The target was a RelE/ParE family toxin of a type II toxin-antitoxin system: MLTIKNYELTNEADADLDAIFDYTEKKHNQDQAILYLSNIEDLFFKLCKQPNLGRLRNDIKENLYSFPIQKHLVFYTIDINKLIIIRVLHGSRDMPKHLKPK

The starting binder was a nanobody of 124 residues: EVQLVESGGGVVQPGGSLRLSCAASGFDSDDYSSYWYRQAAGIERELIASITYAGRARYVDSVKGRFTISRDNSENTMYLQMNSLRAEDTGLYYCTAKDVWSPGDSPSDEDGYWGQGTLVTVSS

Predicted structure:
Amino acid sequence: MLTIKNYELTNEADADLDAIFDYTEKKHNQDQAILYLSNIEDLFFKLCKQPNLGRLRNDIKENLYSFPIQKHLVFYTIDINKLIIIRVLHGSRDMPKHLKPK
Amino acid sequence: EVQLVESGGGVVQPGGSLRLSCAASGFDSDDYSSYWYRQAAGIERELIASITYAGRARYVDSVKGRFTISRDNSENTMYLQMNSLRAEDTGLYYCTAKDVWSPGDSPSDEDGYWGQGTLVTVSS
Repeated sequence: MLTIKNYELTNEADADLDAIFDYTEKKHNQDQAILYLSNIEDLFFKLCKQPNLGRLRNDIKENLYSFPIQKHLVFYTIDINKLIIIRVLHGSRDMPKHLKPK
Repeated sequence: EVQLVESGGGVVQPGGSLRLSCAASGFDSDDYSSYWYRQAAGIERELIASITYAGRARYVDSVKGRFTISRDNSENTMYLQMNSLRAEDTGLYYCTAKDVWSPGDSPSDEDGYWGQGTLVTVSS
């Protein structure tokens, strides 16, 4: 079984995580923000071990996958030796215009 | 039989430094995220720092810039470097971990692991 050992975040995905932290901190507290982000990044690791867990989203872009975590969706692509985290968006932003870069 | 063993606690003057260590054993791999919690007398335990499997660290504001969490996966050891210590940092410090495959959201939930704690006292 091919095991992907590493994942990479796009600059947009990294900014998404920062925004999620800031929102969660303001809405709740720092403890919950830290734990929420930690759980999202644990999911990135899980997806490295089992990249086919996500749902194929050809409705948005060829070979794009999504996987839900709490109130967000992780969007990623699978390369031979790495997983690329494209975006981490709130579930209400699961529309093609939110995912296509300009 | 996962075990977490803290060390490095002690008595230090304000402005001083301590380095806490947490030795982990019993994990099959490095598939865990690690956390430091602390508990002052009469207060609930509070999360102060986290480090993920990939090494991304996050901190609460009260320790940011003064504490540094790190992990050495080759030694199965996590560290907390504590600088510029203050009286309010006094408390029992717990090393904790969560298996990334666990269904819980935090070390306090299902299948979280906790050390016994190491005491840090900051007094003049």

The site was largely helical, with hydrophobic target residues (Ile34, Leu35, Leu37, Phe45) set among acidic (Glu41, Asp42) and basic ones (Lys46, Lys49). All three complementarity-determining regions (CDRs) and part of the nanobody framework met this surface. Residues are numbered sequentially along each chain, not by an antibody scheme. All structures and binding outcomes were computed, and none was measured.

The first design, A54L+V100L, enlarged two binder residues. Ala54 in CDR2 had rested on target Tyr7, while Val100 in CDR3 lay against target Asp42 and Phe45 and made a backbone hydrogen bond to Lys46. Predicted binding worsened, and the starting nanobody remained the running best. No reliable complex emerged; crowding is plausible, but neither leucine could be blamed individually.

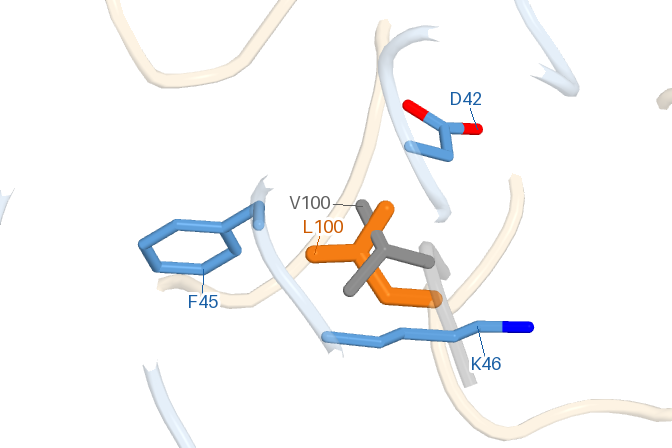
V100L beside target Asp42, Phe45 and Lys46, with the old side chain gray, the new one orange and target residues blue. Each close-up shows one of several predicted models, with close polar atoms joined by dashes; some don't hold up in repeat predictions, and the text doesn't count them.

R58L replaced a CDR2 arginine that touched target Phe21, Ile34 and Leu37 and formed a salt bridge with Glu41. Modelled recognition of the target improved, making this the running best. Leu58 kept only the Ile34 and Leu37 contacts, and a hydrogen bond to target Ser38 passed from binder Tyr35 to Ser50. A compact aliphatic side chain may have suited this hydrophobic patch well enough to offset the lost salt bridge.

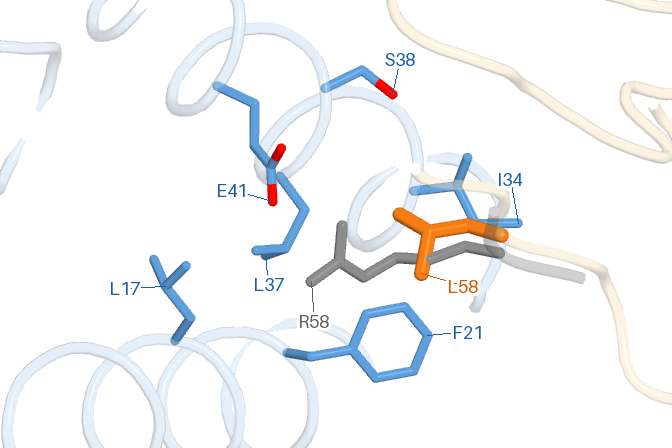
R58L among target Phe21, Ile34, Leu37 and Glu41.

D105E lengthened a CDR3 aspartate that had a hydrogen bond to target Gln70 and a backbone hydrogen bond to Asn39. The mutation was predicted to make a far looser binder, which could not be placed with confidence. Since charge was conserved, the extra length probably disturbed the loop's fit.

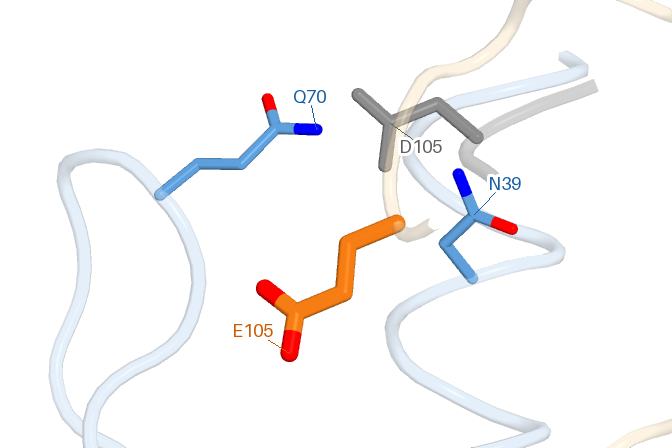
D105E superposed on the earlier pose, near target Asn39 and Gln70.

G104P altered a CDR3 glycine with no persistent target contact. Computed binding was much weaker than that of the running best, and no dependable pose was found. Proline restricts the backbone and may have excluded a conformation that this version of the loop needed.

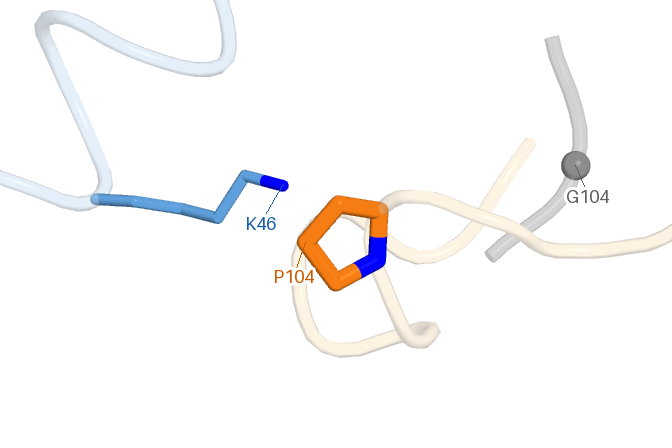
G104P superposed on the earlier pose, near target Lys46.

Y53A removed a CDR2 aromatic ring that lay against target Phe45. Predicted binding improved, and the mutation was carried forward with R58L. Ala53 still touched Phe45 and gained a backbone hydrogen bond to target Asp42. Binder Leu47 added one to target Asp31, while binder Leu58 and Val60 reached target Ser38 and Ile34, respectively. The smaller residue seemingly let the nanobody settle closer.

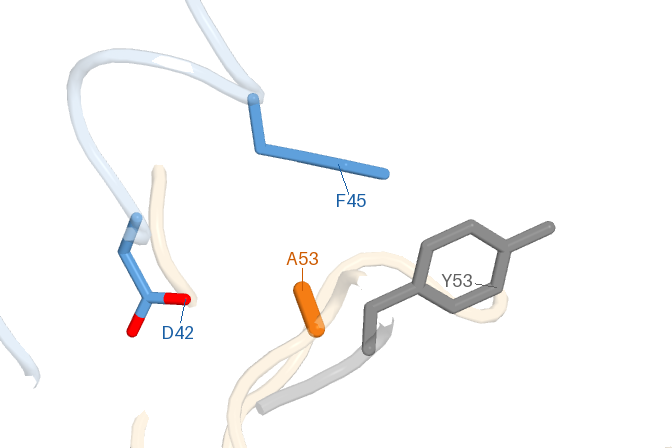
Y53A beside target Asp42 and Phe45.

D30S neutralized a CDR1 aspartate that made no lasting contact with the toxin. In this variant, modelled recognition was far poorer than in the running best. No convincing complex was obtained, and the contacts did not explain the loss.

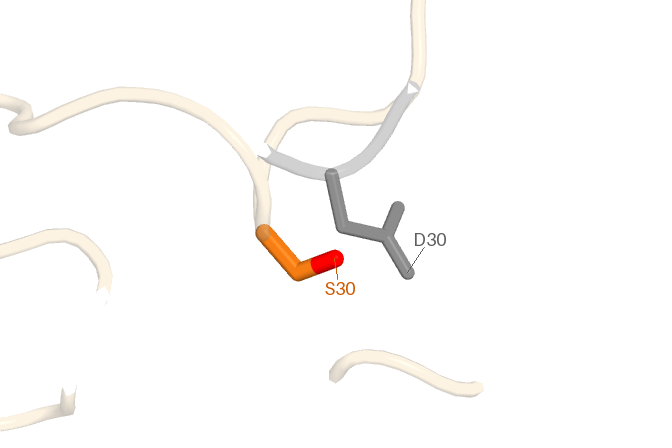
D30S superposed on the earlier pose, with no target residue close enough to draw.

L58R+P103M restored arginine where binder Leu58 touched target Ile34, Leu37 and Ser38, and replaced a CDR3 proline lacking any stable contact. The pair was predicted to bind more tightly and became the running best. Arg58 recovered its salt bridge to target Glu41, while Met103 lay against target Asp42 and Leu43 with a backbone hydrogen bond to Lys46. Binder Lys98 gained a hydrogen bond to target Asn39, and binder Asp105 met target Pro68 and paired backbones with Gln70, although binder Thr52, Arg56 and Val60 lost some packing. Better seating of CDR3 may explain the gain, but neither mutation was tested alone in this background.

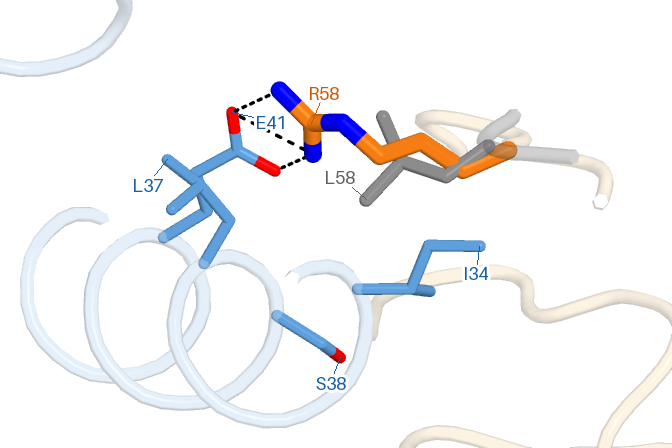
L58R among target Ile34, Leu37, Ser38 and Glu41.

G104P was then made beside the new methionine, where the glycine grazed target Ile69. Expected binding was on par with the running best, which was retained. Pro104 made no steady contact, binder Met103 left target Asp42 and Leu43, and binder Lys98 lost its bond to target Asn39. The cost of proline apparently depended on the surrounding sequence.

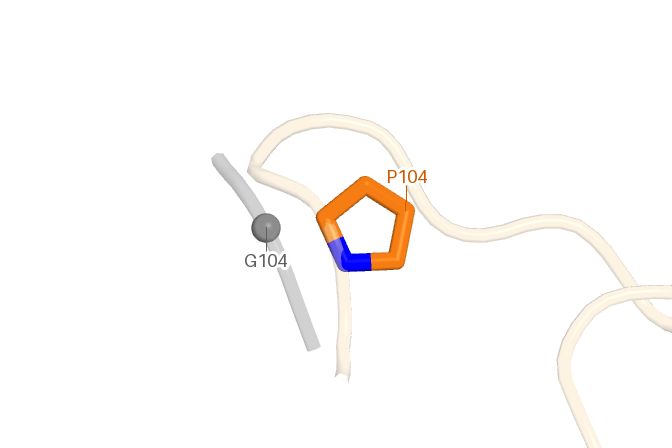
G104P, with no target residue within drawing distance.

D105I put a branched hydrophobic residue where the binder's aspartate touched target Pro68 and bonded to the Gln70 backbone. Predicted binding held, and the mutation was not adopted. Ile105 exchanged those contacts for a backbone hydrogen bond to target Asn39, suggesting that negative charge was dispensable here.

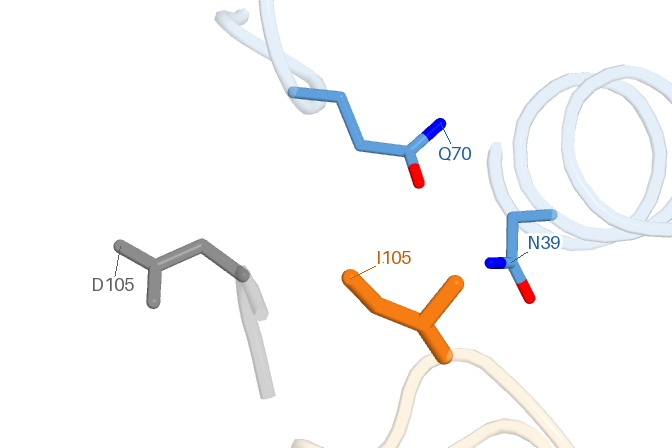
D105I near target Asn39 and Gln70, with the old binder superposed on the new pose.

W101F shrank the CDR3 aromatic residue lying against target Lys46, Lys49 and Gln50. Modelled recognition about equalled that of the running best, so tryptophan stayed. Phenylalanine kept all three partners, and a single ring probably sufficed to cover their aliphatic portions.

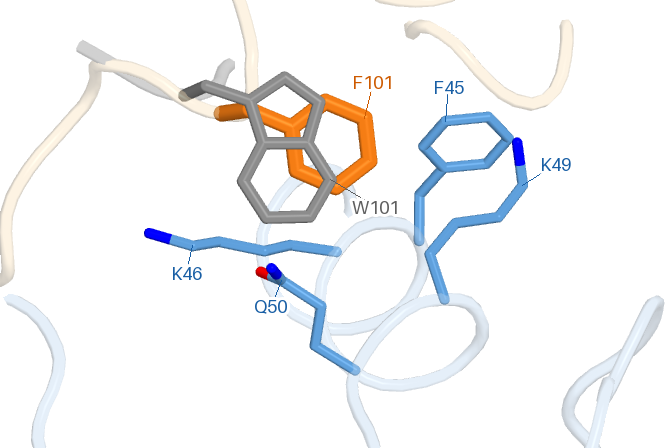
W101F beside target Phe45, Lys46, Lys49 and Gln50.

S106G removed a CDR3 side chain from a residue that only brushed target Gln70. The binder was predicted to be neither tighter nor looser, and serine was kept. Gly106 had no regular partner. Binder Val100 and Asp105 gained backbone hydrogen bonds to target Lys46 and Asn39, respectively, perhaps balancing contacts lost by binder Lys98 and Met103.

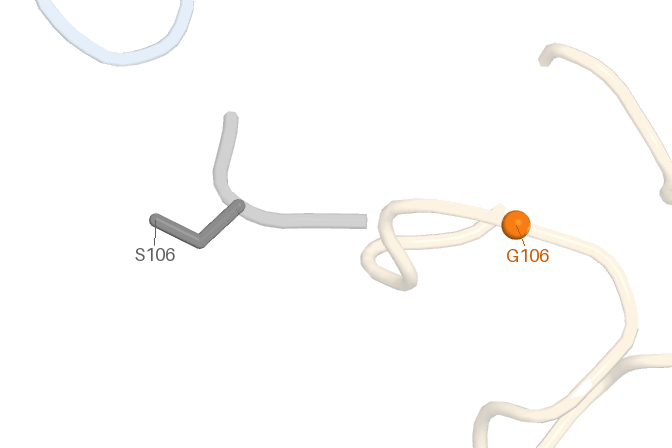
S106G with the old binder superposed on the new pose and no target residue nearby.

A53Y returned tyrosine to the CDR2 position where alanine touched target Phe45 and made a backbone hydrogen bond to Asp42. Computed binding was far weaker than that of the running best, with no trustworthy pose. This agreed with the earlier gain from alanine and suggested little room for a ring.

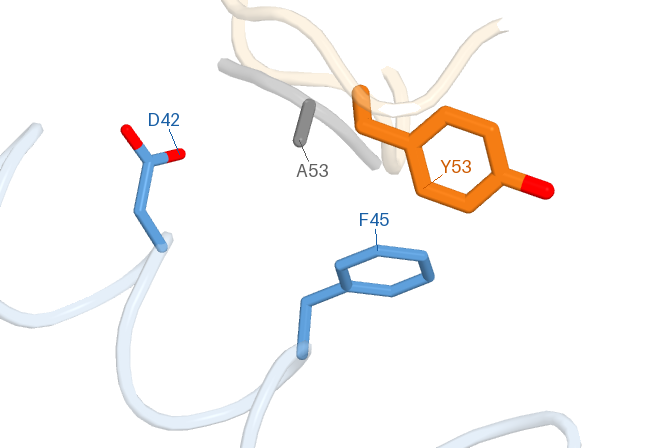
A53Y beside target Asp42 and Phe45.

S33T+D109E changed a CDR1 serine hydrogen-bonded to target Asp42 and a CDR3 aspartate that skimmed target Leu35. Predicted binding worsened. Thr33 kept its bond and Glu109 found no steady partner, but binder Ala53 and Met103 lost their contacts with Asp42. The added methyl group may have crowded that area, although the two mutations were not separated.

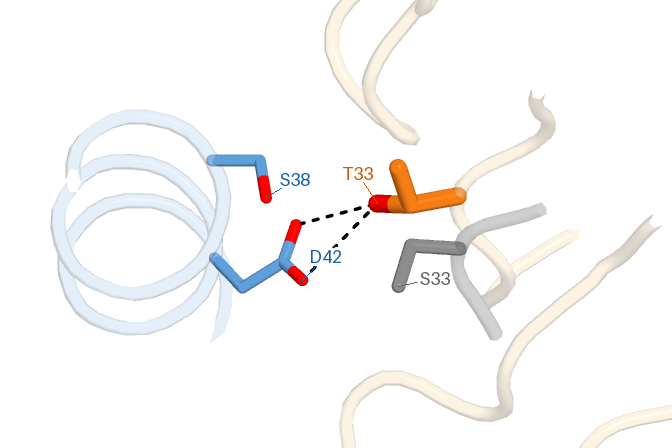
S33T beside target Ser38 and Asp42.

G104A added a methyl group to the CDR3 glycine at the edge of target Ile69. Modelled recognition roughly matched the running best, which stood. Ala104 made no lasting contact, and binder Met103 lost its target partners. New backbone hydrogen bonds from binder Val100 and Asp105, and packing of binder Asp31 against target Lys49, may have compensated.

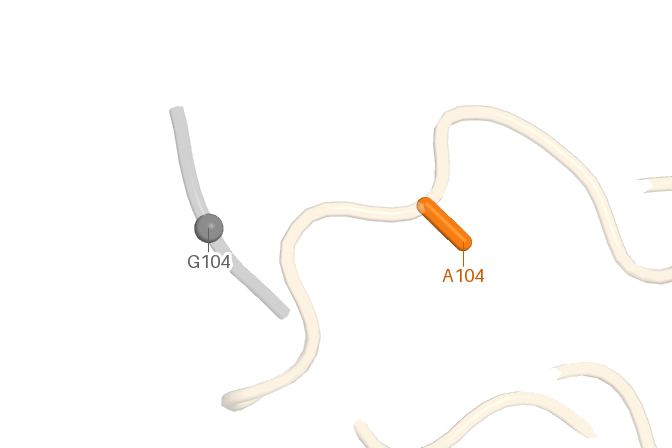
G104A with the old binder superposed on the new pose and no target residue in range.

A53Y+D109W placed aromatic residues at binder Ala53, which engaged target Asp42 and Phe45, and at binder Asp109, which scarcely reached target Leu35. The result was predicted to be a much looser binder, without a reliable placement. A53Y alone had caused a large loss, so the tryptophan's effect could not be judged.

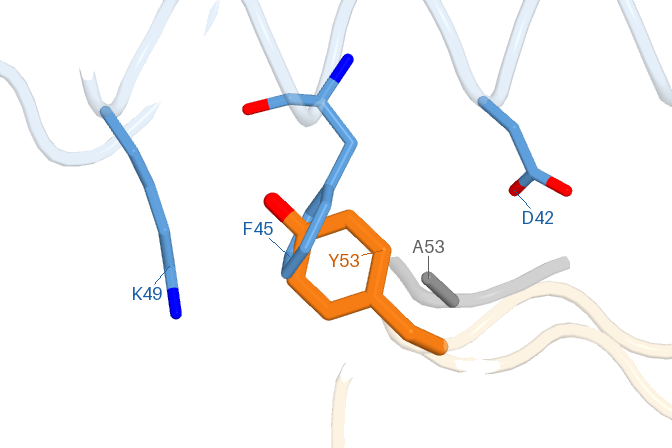
A53Y superposed on the earlier pose, near target Asp42, Phe45 and Lys49.

A53G removed the methyl group of the same alanine, beside target Phe45 and Asp42. Expected binding was far weaker than that of the running best. Gly53 kept the backbone hydrogen bond to Asp42 but lost Phe45, and binder Leu47 and Met103 also lost contacts. The methyl probably supplied useful packing without tyrosine's bulk, and glycine may also have loosened the loop.

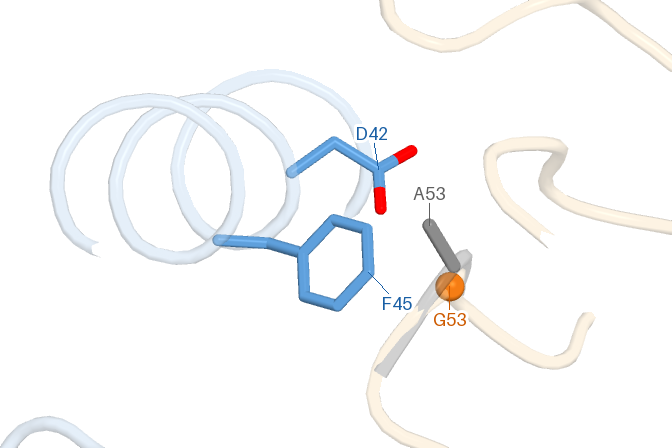
A53G beside target Asp42 and Phe45.

The best design overall came from L58R+P103M and differed from the start only by Y53A+P103M: EVQLVESGGGVVQPGGSLRLSCAASGFDSDDYSSYWYRQAAGIERELIASITAAGRARYVDSVKGRFTISRDNSENTMYLQMNSLRAEDTGLYYCTAKDVWSMGDSPSDEDGYWGQGTLVTVSS

It was predicted to bind far better than the starting nanobody, with moderate confidence in the modelled interface.

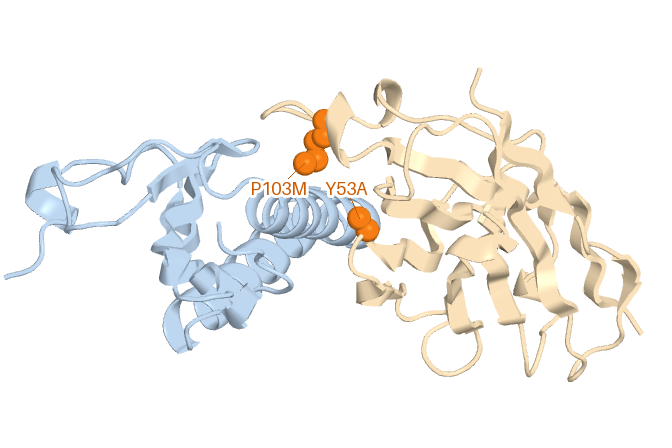
The final complex, with the target pale blue, the binder pale orange and side chains that differ from the start as orange spheres.

Taken together, the predictions favored a binder that covered the target's hydrophobic helical residues while satisfying the neighboring acids. Framework Leu47 covered target Ile34 and Leu35, binder Ser33 bonded to target Asp42, and binder Arg56 and Arg58 paired with target Glu41, although leucine had been preferred at 58 in the starting background. The clearest preference was for alanine at binder position 53, against target Phe45. In CDR3, the favored arrangement had Val100 on target Phe45, tryptophan or phenylalanine at 101 against the target lysines, and methionine at 103, though its individual contacts could be lost without evident cost. Positions 104 to 106 tolerated several substitutions once Arg58 and Met103 were both present. The predictions argued against tyrosine or glycine at 53, the pairs A54L+V100L and S33T+D109E, and, in the Leu58 and Pro103 backgrounds, D30S, D105E and G104P.